Nanobody variants against 7,8-dihydroneopterin aldolase

Target, 7,8-dihydroneopterin aldolase from Clostridia: MDRIKITGLRVFAYHGVLDREQEEGQPFVLDLILGVDLEKPCRTDQVEDTINYAEVCDVVRDAMTGCKYRLIERAAQEVASKLLRKYEDLEEVTVILKKPRAPIPADFEMVAVEITRRREGIHHA

Starting nanobody, numbered sequentially along the chain: QLQLVESGGGLVQAGGSMRLSCAASRNIRNDGVGWHRQAPGKQRELVAKIQVGHTNYADSVKGRFTISRDNTKNTVYLQMNSLKVEDTAVYYCAAYDYFEEEEYWGQGTQVTVSS

Computed backbone of the complex, before any changes:
């Protein structure tokens, strides 16, 4: 399966279980892996035949900043759902949502969630 | 690197209104952007700040000043209503990049409120 990767997408947002997190916000970093058949744009060299990377970043930013979630798992799910809904040709999406400044009394660099969602539920709608 | 350019300052009568603009050389959607002012002989003070739709104001300007952002133009505005002589100052736009942990300042624009 062909893939489009967007790495290091920076979004300031307000997700978190602590009141301070939801009031003050913090930086998040996302990696996106878009599973999509690229045969056509590879052959045609036409921008309308592929997924627009700038548009993807805007969708992700809107998903991350449109609501405040307690869990980054839920935020990552929202990002995946919006991408699958927007792009009918998108077969699979992996969202890696990184929280570099997690307010946890532990000695580590960051916390992240990685989720993968597939279009297999189309027949239910 | 981020460049900030203020515009909109000038002379205005007390009770009047004025809008300042701060144009950025890049996308500032993630940045904390604020207006500061410095009156003659005084310390620079934060007037208003906007951060992804969250806003904060100095007590002296609440209800009179409104900060807003147009992300399509990479521009932050300060709408100043019911201006008072004590609002006279040089107004500076400042942005904080939370990812690079860097602070950027404009050159300032003079606002003069006459009685």
């Amino acid at each position: 399966m062909d893939r489009i990767k967007i790495t290091g997408l920076r979004v300031f947002a307000y997700h978190g279980v602590l009141d301070r997190e939801q009031e003050e916000g913090q930086p998040f970093v996302l990696d996106l892996i878009l599973g999509v058949d690229l045969e056509k744009p590879c052959r045609t060299d036409q921008v309308e035949d592929t997924i627009n990377y700038a548009e993807v970043c805007d969708v992700v930013r809107d998903a991350m900043t449109g609501c405040k979630y307690r869990l980054i798992e839920r935020a990552a799910q929202e990002v995946a759902s919006k991408l699958l809904r927007k792009y009918e040709d998108l077969e699979e999406v992996t969202v890696i949502l990184k929280k570099p400044r997690a307010p946890i009394p532990a000695d580590f660099e960051m916390v992240a969630v990685e989720i993968t969602r597939r279009r297999e539920g189309i027949h239910h709608a | 690197q981020l460049q900030l350019v203020e515009s909109g300052g000038g002379l205005v009568q007390a009770g009047g209104s004025m809008r300042l603009s701060c144009a950025a050389s890049r996308n500032i959607r993630n940045d904390g952007v604020g207006w500061h002012r410095q009156a003659p002989g005084k310390q620079r003070e934060l007037v208003a700040k906007i951060q992804v739709g969250h806003t904060n104001y100095a007590d002296s300007v609440k209800g009179r000043f409104t900060i807003s952002r147009d992300n399509t133009k990479n521009t932050v505005y300060l709408q100043m209503n019911s201006l008072k002589v004590e609002d006279t100052a040089v107004y500076y736009c400042a942005a904080y990049d939370y990812f690079e942990e860097e602070e950027y300042w404009g050159q300032g624009t003079q606002v003069t409120v006459s009685s």

All structures here are computed, and each verdict on binding comes from a predicted score rather than a measurement.

1. Problem: E100, in the binder's CDR3, forms a salt bridge with target R10. What does the mutation E100D do? Solution: Predicted binding is improved, and this candidate becomes the working design. D100 makes the same salt bridge. The shorter acid may hold its charge in place with less flexibility, though the contacts alone do not explain the gain.

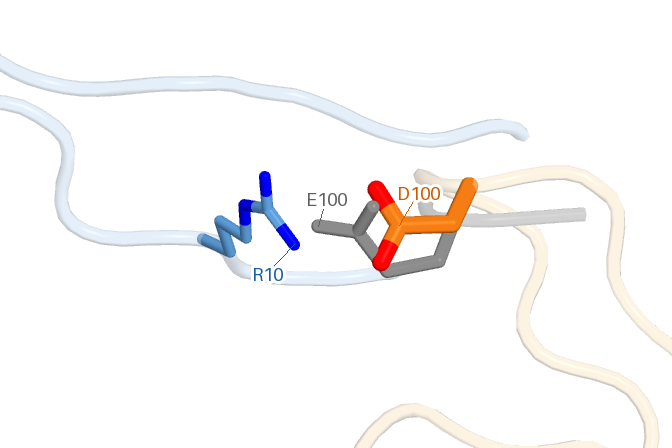
E100D beside target R10, with the old side chain in gray, the new one in orange and the target in blue. The close-ups each come from a single predicted structure, whose polar contacts are dashed; only those that persist from model to model count as bonds in the text.

2. Problem: R29, in the binder's CDR1, pairs with target D58 and lies against target R61, another positive residue. How does R29W fare? Solution: It brings a predicted gain and is carried forward. W29 still rests on R61, while the D58 salt bridge disappears, as does a hydrogen bond from binder N30 to R61. Replacing a repelling charge with an aromatic ring, a good partner for arginine, probably outweighs those losses.

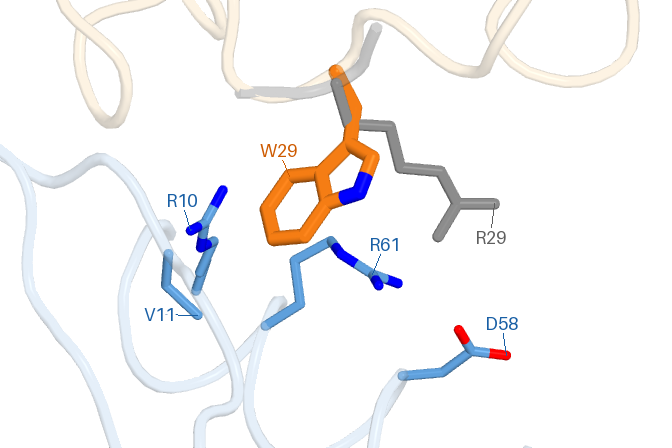
R29W with target R10, V11, D58 and R61.

3. Problem: Binder N30, in CDR1, hydrogen-bonds to the backbone of target R10 and F12 and sits against V11 and F12. What follows from N30D? Solution: The predicted loss is large, so N30 stays. D30 keeps the packing and the bond to F12 and gains a salt bridge with target R61, but loses the bond to R10. Aspartate lacks asparagine's side-chain hydrogen-bond donor, which seems to matter more here than an added charge pair.

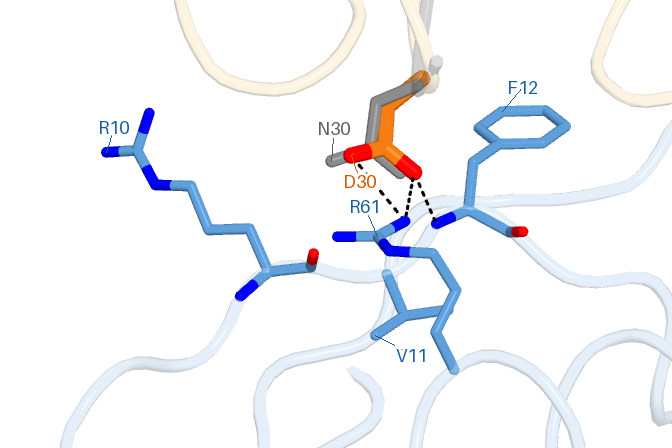
N30D with target R10, V11, F12 and R61.

4. Problem: N30I puts a branched hydrocarbon where the binder's amide meets the target strand from R10 to F12. What is the effect? Solution: Predicted binding is sharply reduced, and the mutation is dropped. The candidate cannot be placed reliably on the target. Isoleucine's side chain makes no hydrogen bonds, so it presumably leaves the strand's backbone without a partner.

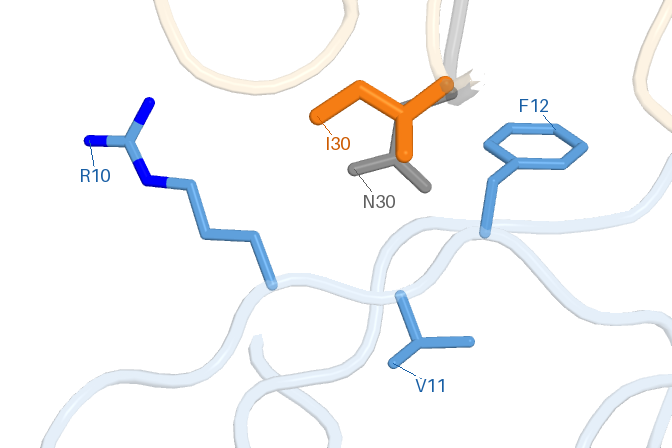
N30I beside target R10, V11 and F12.

5. Problem: Binder E101, in CDR3, lies against target R101 and forms a salt bridge with it. How does E101M compare? Solution: Predicted binding is essentially unchanged, and the working design keeps E101. The neutral methionine only grazes R101. Since the salt bridge goes at no clear cost, it probably contributes little, as is common for charge pairs open to water.

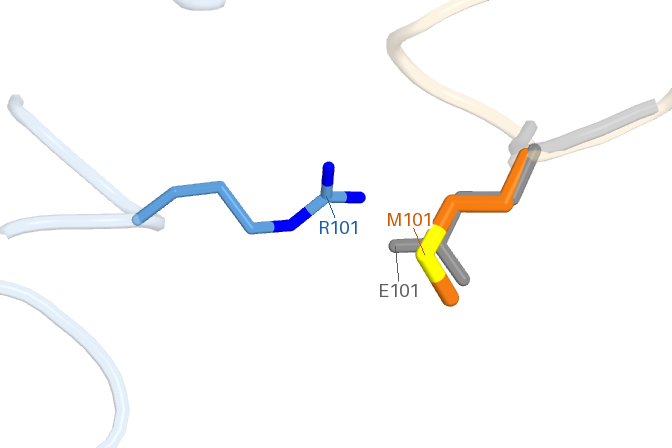
Binder mutation E101M beside target R101.

6. Problem: Binder N30 touches target V11 and the aromatic F12 while bonding to the strand's backbone. What happens when N30Y supplies a ring? Solution: This candidate is far inferior by the score and is set aside. No dependable binding arrangement emerges. Tyrosine can hydrogen-bond, but its hydroxyl likely sits too far out to stand in for the short amide.

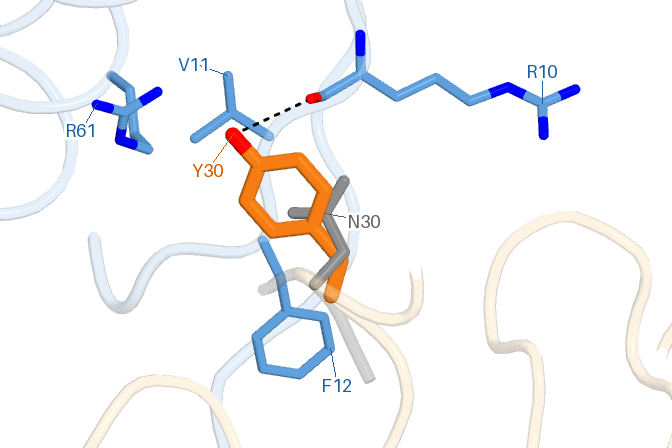
N30Y with target R10, V11, F12 and R61.

7. Problem: F99, in the binder's CDR3, nestles against target R10, V11 and P27. What comes of F99E, which offers an acid near that arginine? Solution: It is predicted to diminish binding greatly, so F99 remains. The modelled complex is too uncertain to give contacts. The site probably needs the ring's broad nonpolar face, which a possible charge pair cannot replace.

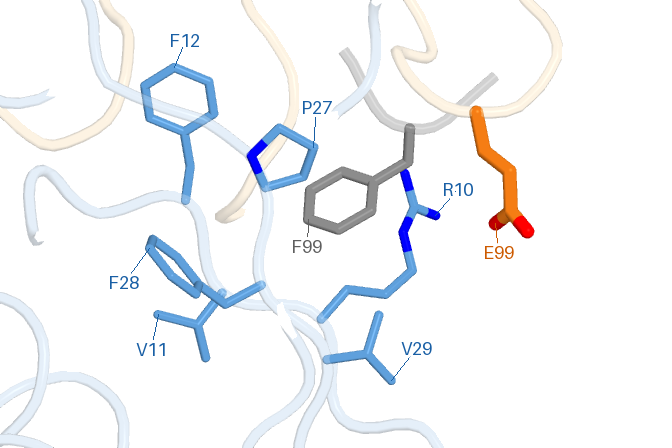
F99E among target R10, V11, F12, P27, F28 and V29.

8. Problem: Binder Y98, in CDR3, leans on target F12 and hydrogen-bonds through its backbone to target R101. What does removing its hydroxyl with Y98F do? Solution: The result is a predicted loss, and the mutation is not kept. F98 makes both of the same contacts, so they leave the difference unexplained.

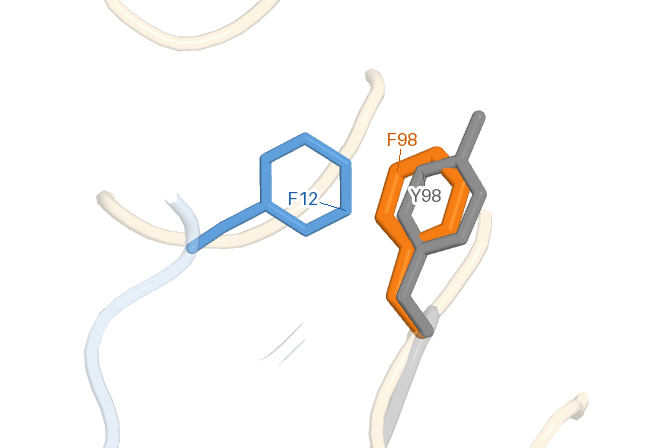
Y98F beside target F12.

9. Problem: N30M gives the binder a flexible, unbranched side chain in place of the amide bonded to target R10 and F12. How does it compare? Solution: Predicted binding falls steeply, and the working design stands. The model settles on no trustworthy placement. Flexibility apparently does not make up for the missing amide's hydrogen bonds.

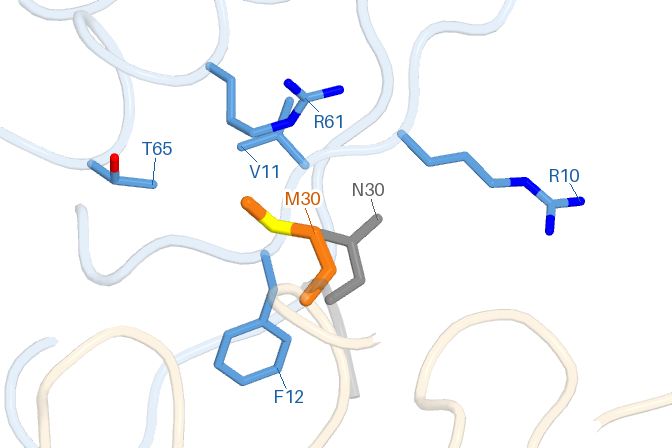
N30M with target R10, V11, F12, R61 and T65.

10. Problem: N30W places the largest side chain where the binder's asparagine contacts target R10, V11 and F12. What is the outcome? Solution: There is a large predicted loss, and N30 is retained. How this candidate would sit on the target is unclear. The bulky indole may be unable to reproduce the amide's close fit to the strand.

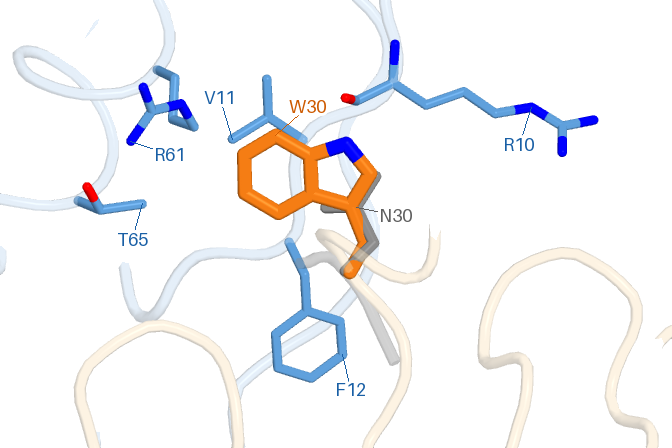
N30W with target R10, V11, F12, R61 and T65.

11. Problem: Q51, in the binder's CDR2, rests on target F12, and its backbone hydrogen-bonds to target Y14. What does Q51W change? Solution: Predicted binding is much reduced, so Q51 stays. W51 loses the F12 contact and only brushes Y14, whose hydrogen bond now involves the backbone of binder V52. This suggests that the large ring does not fit the glutamine's place and shifts the loop.

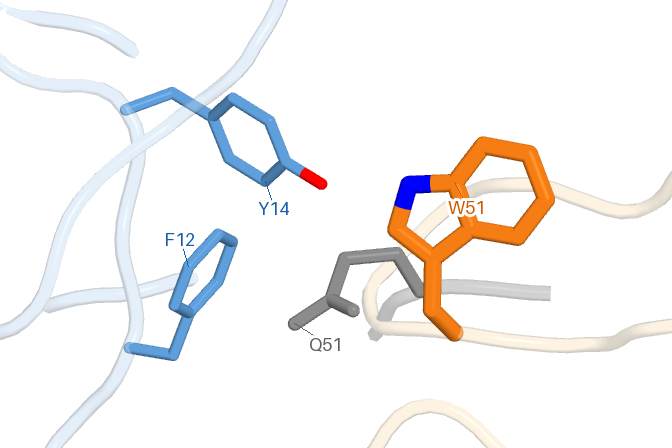
Q51W with target F12 and Y14.

12. Problem: N30G removes the binder side chain that lies along target R10 to F12 and frees the local backbone. How does the candidate fare? Solution: By the score it is far inferior, and it is discarded. Its position on the target is unresolved. Glycine adds no bulk, so crowding alone is unlikely to explain the losses at position 30; the missing amide is their common feature.

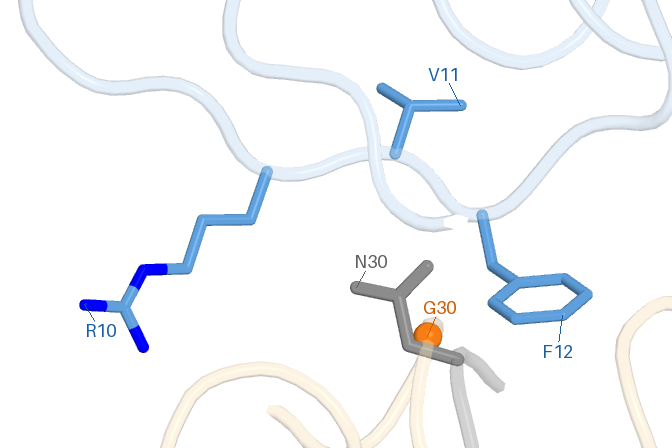
N30G beside target R10, V11 and F12.

13. Problem: F99R exchanges the binder ring lying on target R10, V11 and P27 for a long, positive side chain. What results? Solution: The mutation is predicted to diminish binding severely and is not adopted. No reliable complex is obtained. Repulsion from R10 may contribute, but since both charges fare badly here, loss of the phenyl ring's fit is the likelier cause.

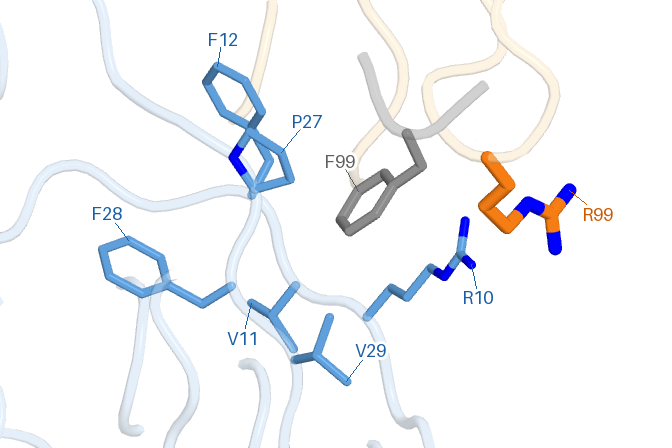
F99R among target R10, V11, F12, P27, F28 and V29.

14. Problem: Binder Y98 contacts target F12 and makes a backbone hydrogen bond to target R101. What is the effect of Y98P? Solution: It is predicted to boost binding and joins E100D and R29W in the working design. P98 still touches F12, although the hydrogen bond is gone. Proline restricts the backbone and may hold CDR3 in a shape that suits neighbouring F99, which in this design also reaches target F28.

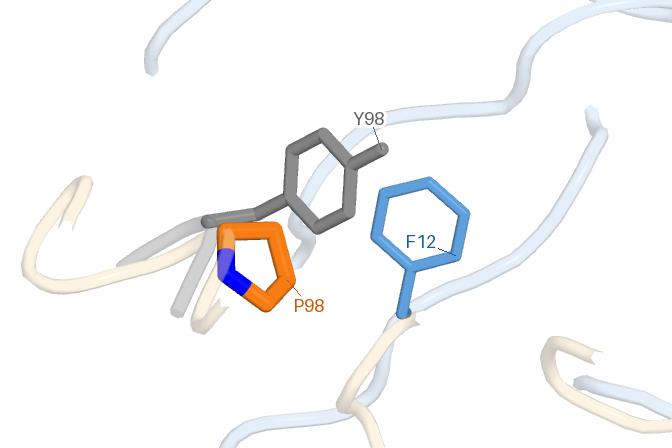
Y98P beside target F12.

15. Problem: Binder F99 now lies against target R10, V11, P27 and F28. How does the larger aromatic of F99W compare? Solution: A large predicted loss follows, and F99 is kept. W99 touches R10, V11, F12 and P27 but not F28, and binder D100 loses its salt bridge with R10. The extra bulk seems to rearrange this patch, so size and shape likely matter as well as aromatic character.

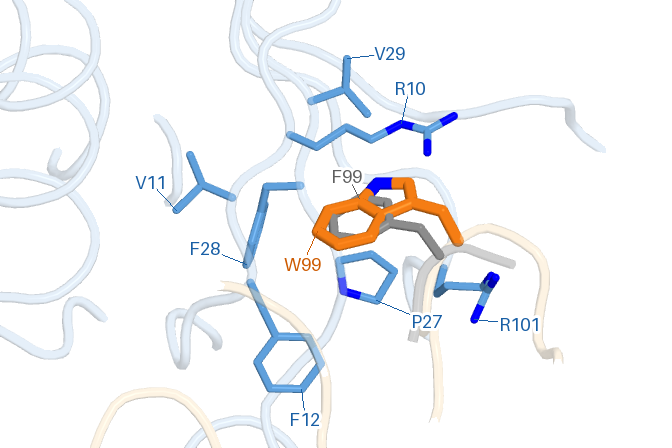
F99W among target R10, V11, F12, P27, F28, V29 and R101.

16. Problem: With P98 in place, binder N30 still bonds to the backbone of target R10 and F12 and touches V11 and F12. What does N30W do in this setting? Solution: Predicted binding is again greatly reduced, and the mutation is dropped. This time W30 is modelled against target R10, V11, F12, R61 and T65, with a hydrogen bond to the backbone of R10 but none to F12. Wider contact apparently cannot replace an amide that both donates and accepts hydrogen bonds.

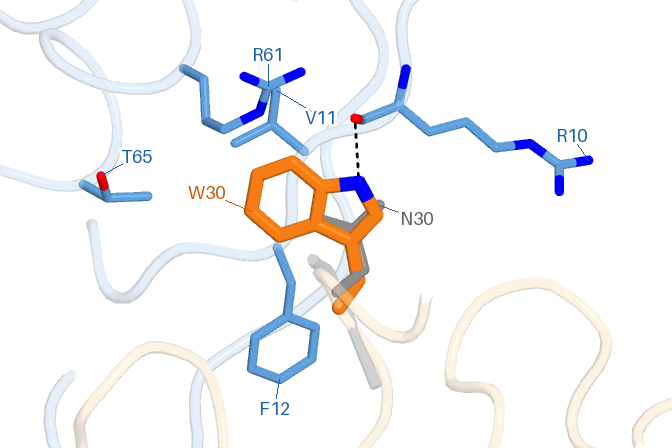
N30W shown with target R10, V11, F12, R61 and T65.

17. Problem: H54, in the binder's CDR2, sits against target Y14. What happens with H54Y? Solution: The candidate is inferior by the score, so H54 remains. Y54 makes only glancing contact with Y14, and the backbone hydrogen bond to Y14 passes from binder Q51 to V52. The longer side chain may nudge CDR2 out of position, much as Q51W appears to do.

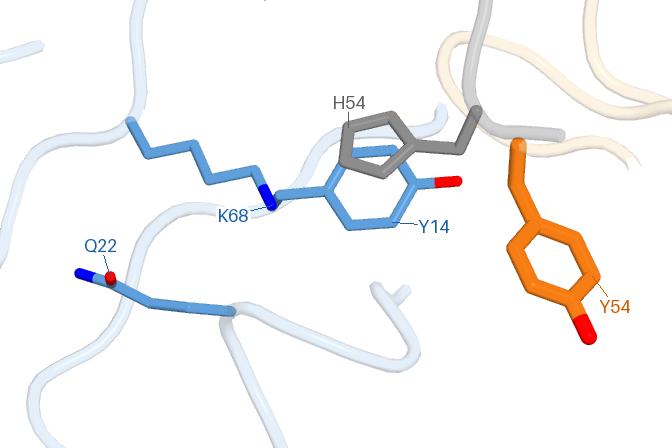
H54Y with target Y14, Q22 and K68.

18. Problem: Q51F puts a phenyl ring at the binder position that touches target F12 and bonds through its backbone to target Y14. How does it fare? Solution: The predicted loss is large, and the working design keeps Q51. The prediction gives no firm placement. Taken with Q51W, this suggests that the position suits a slender, flexible side chain better than a rigid ring, despite its aromatic neighbours.

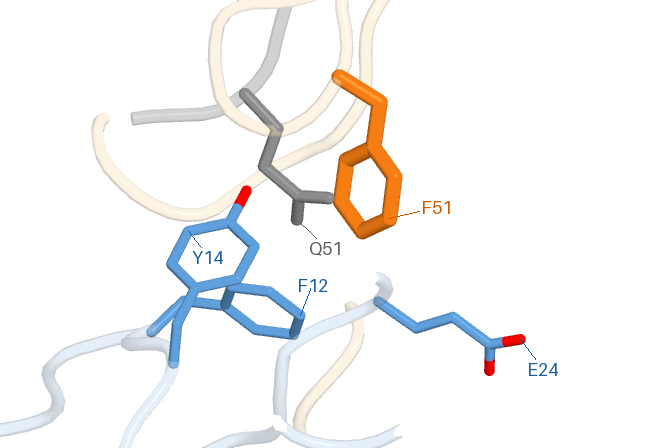
Q51F with target F12, Y14 and E24.

The best design of the series is R29W/Y98P/E100D. It is far superior to the start by the score, and its interface is predicted with confidence.

Final sequence: QLQLVESGGGLVQAGGSMRLSCAASRNIWNDGVGWHRQAPGKQRELVAKIQVGHTNYADSVKGRFTISRDNTKNTVYLQMNSLKVEDTAVYYCAAYDPFDEEEYWGQGTQVTVSS

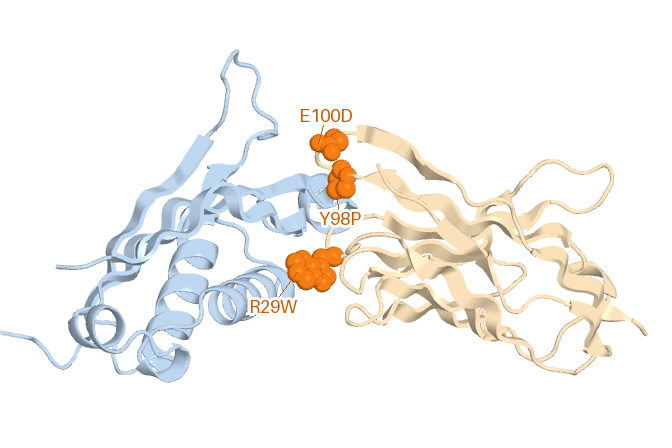
The whole final complex, with the target in pale blue, the binder in pale orange and the side chains of R29W/Y98P/E100D as orange spheres.

The predictions favor a binder that fits closely around the target strand from R10 to F12 and the nearby Y14. Binder positions 30, 51 and 99 appear to carry the interface. Position 30 calls for asparagine, whose small amide bonds to the backbone of both R10 and F12. Position 99 calls for phenylalanine against target R10, V11, P27 and F28. In CDR2, glutamine at 51 and histidine at 54 are preferred over the replacements tried. Between them, binder V52 touches target F12, Y14 and T65 but is untested.

Around this core, the predictions favor tryptophan over arginine at binder position 29 beside target R61, proline at 98 against target F12, and the shorter acid at 100 paired with target R10. Binder position 101 tolerates losing its salt bridge. They disfavor giving up the amide at 30, even for a salt bridge or broader packing, along with a charge or a larger ring at 99, aromatic rings at 51, tyrosine at 54 and phenylalanine at 98.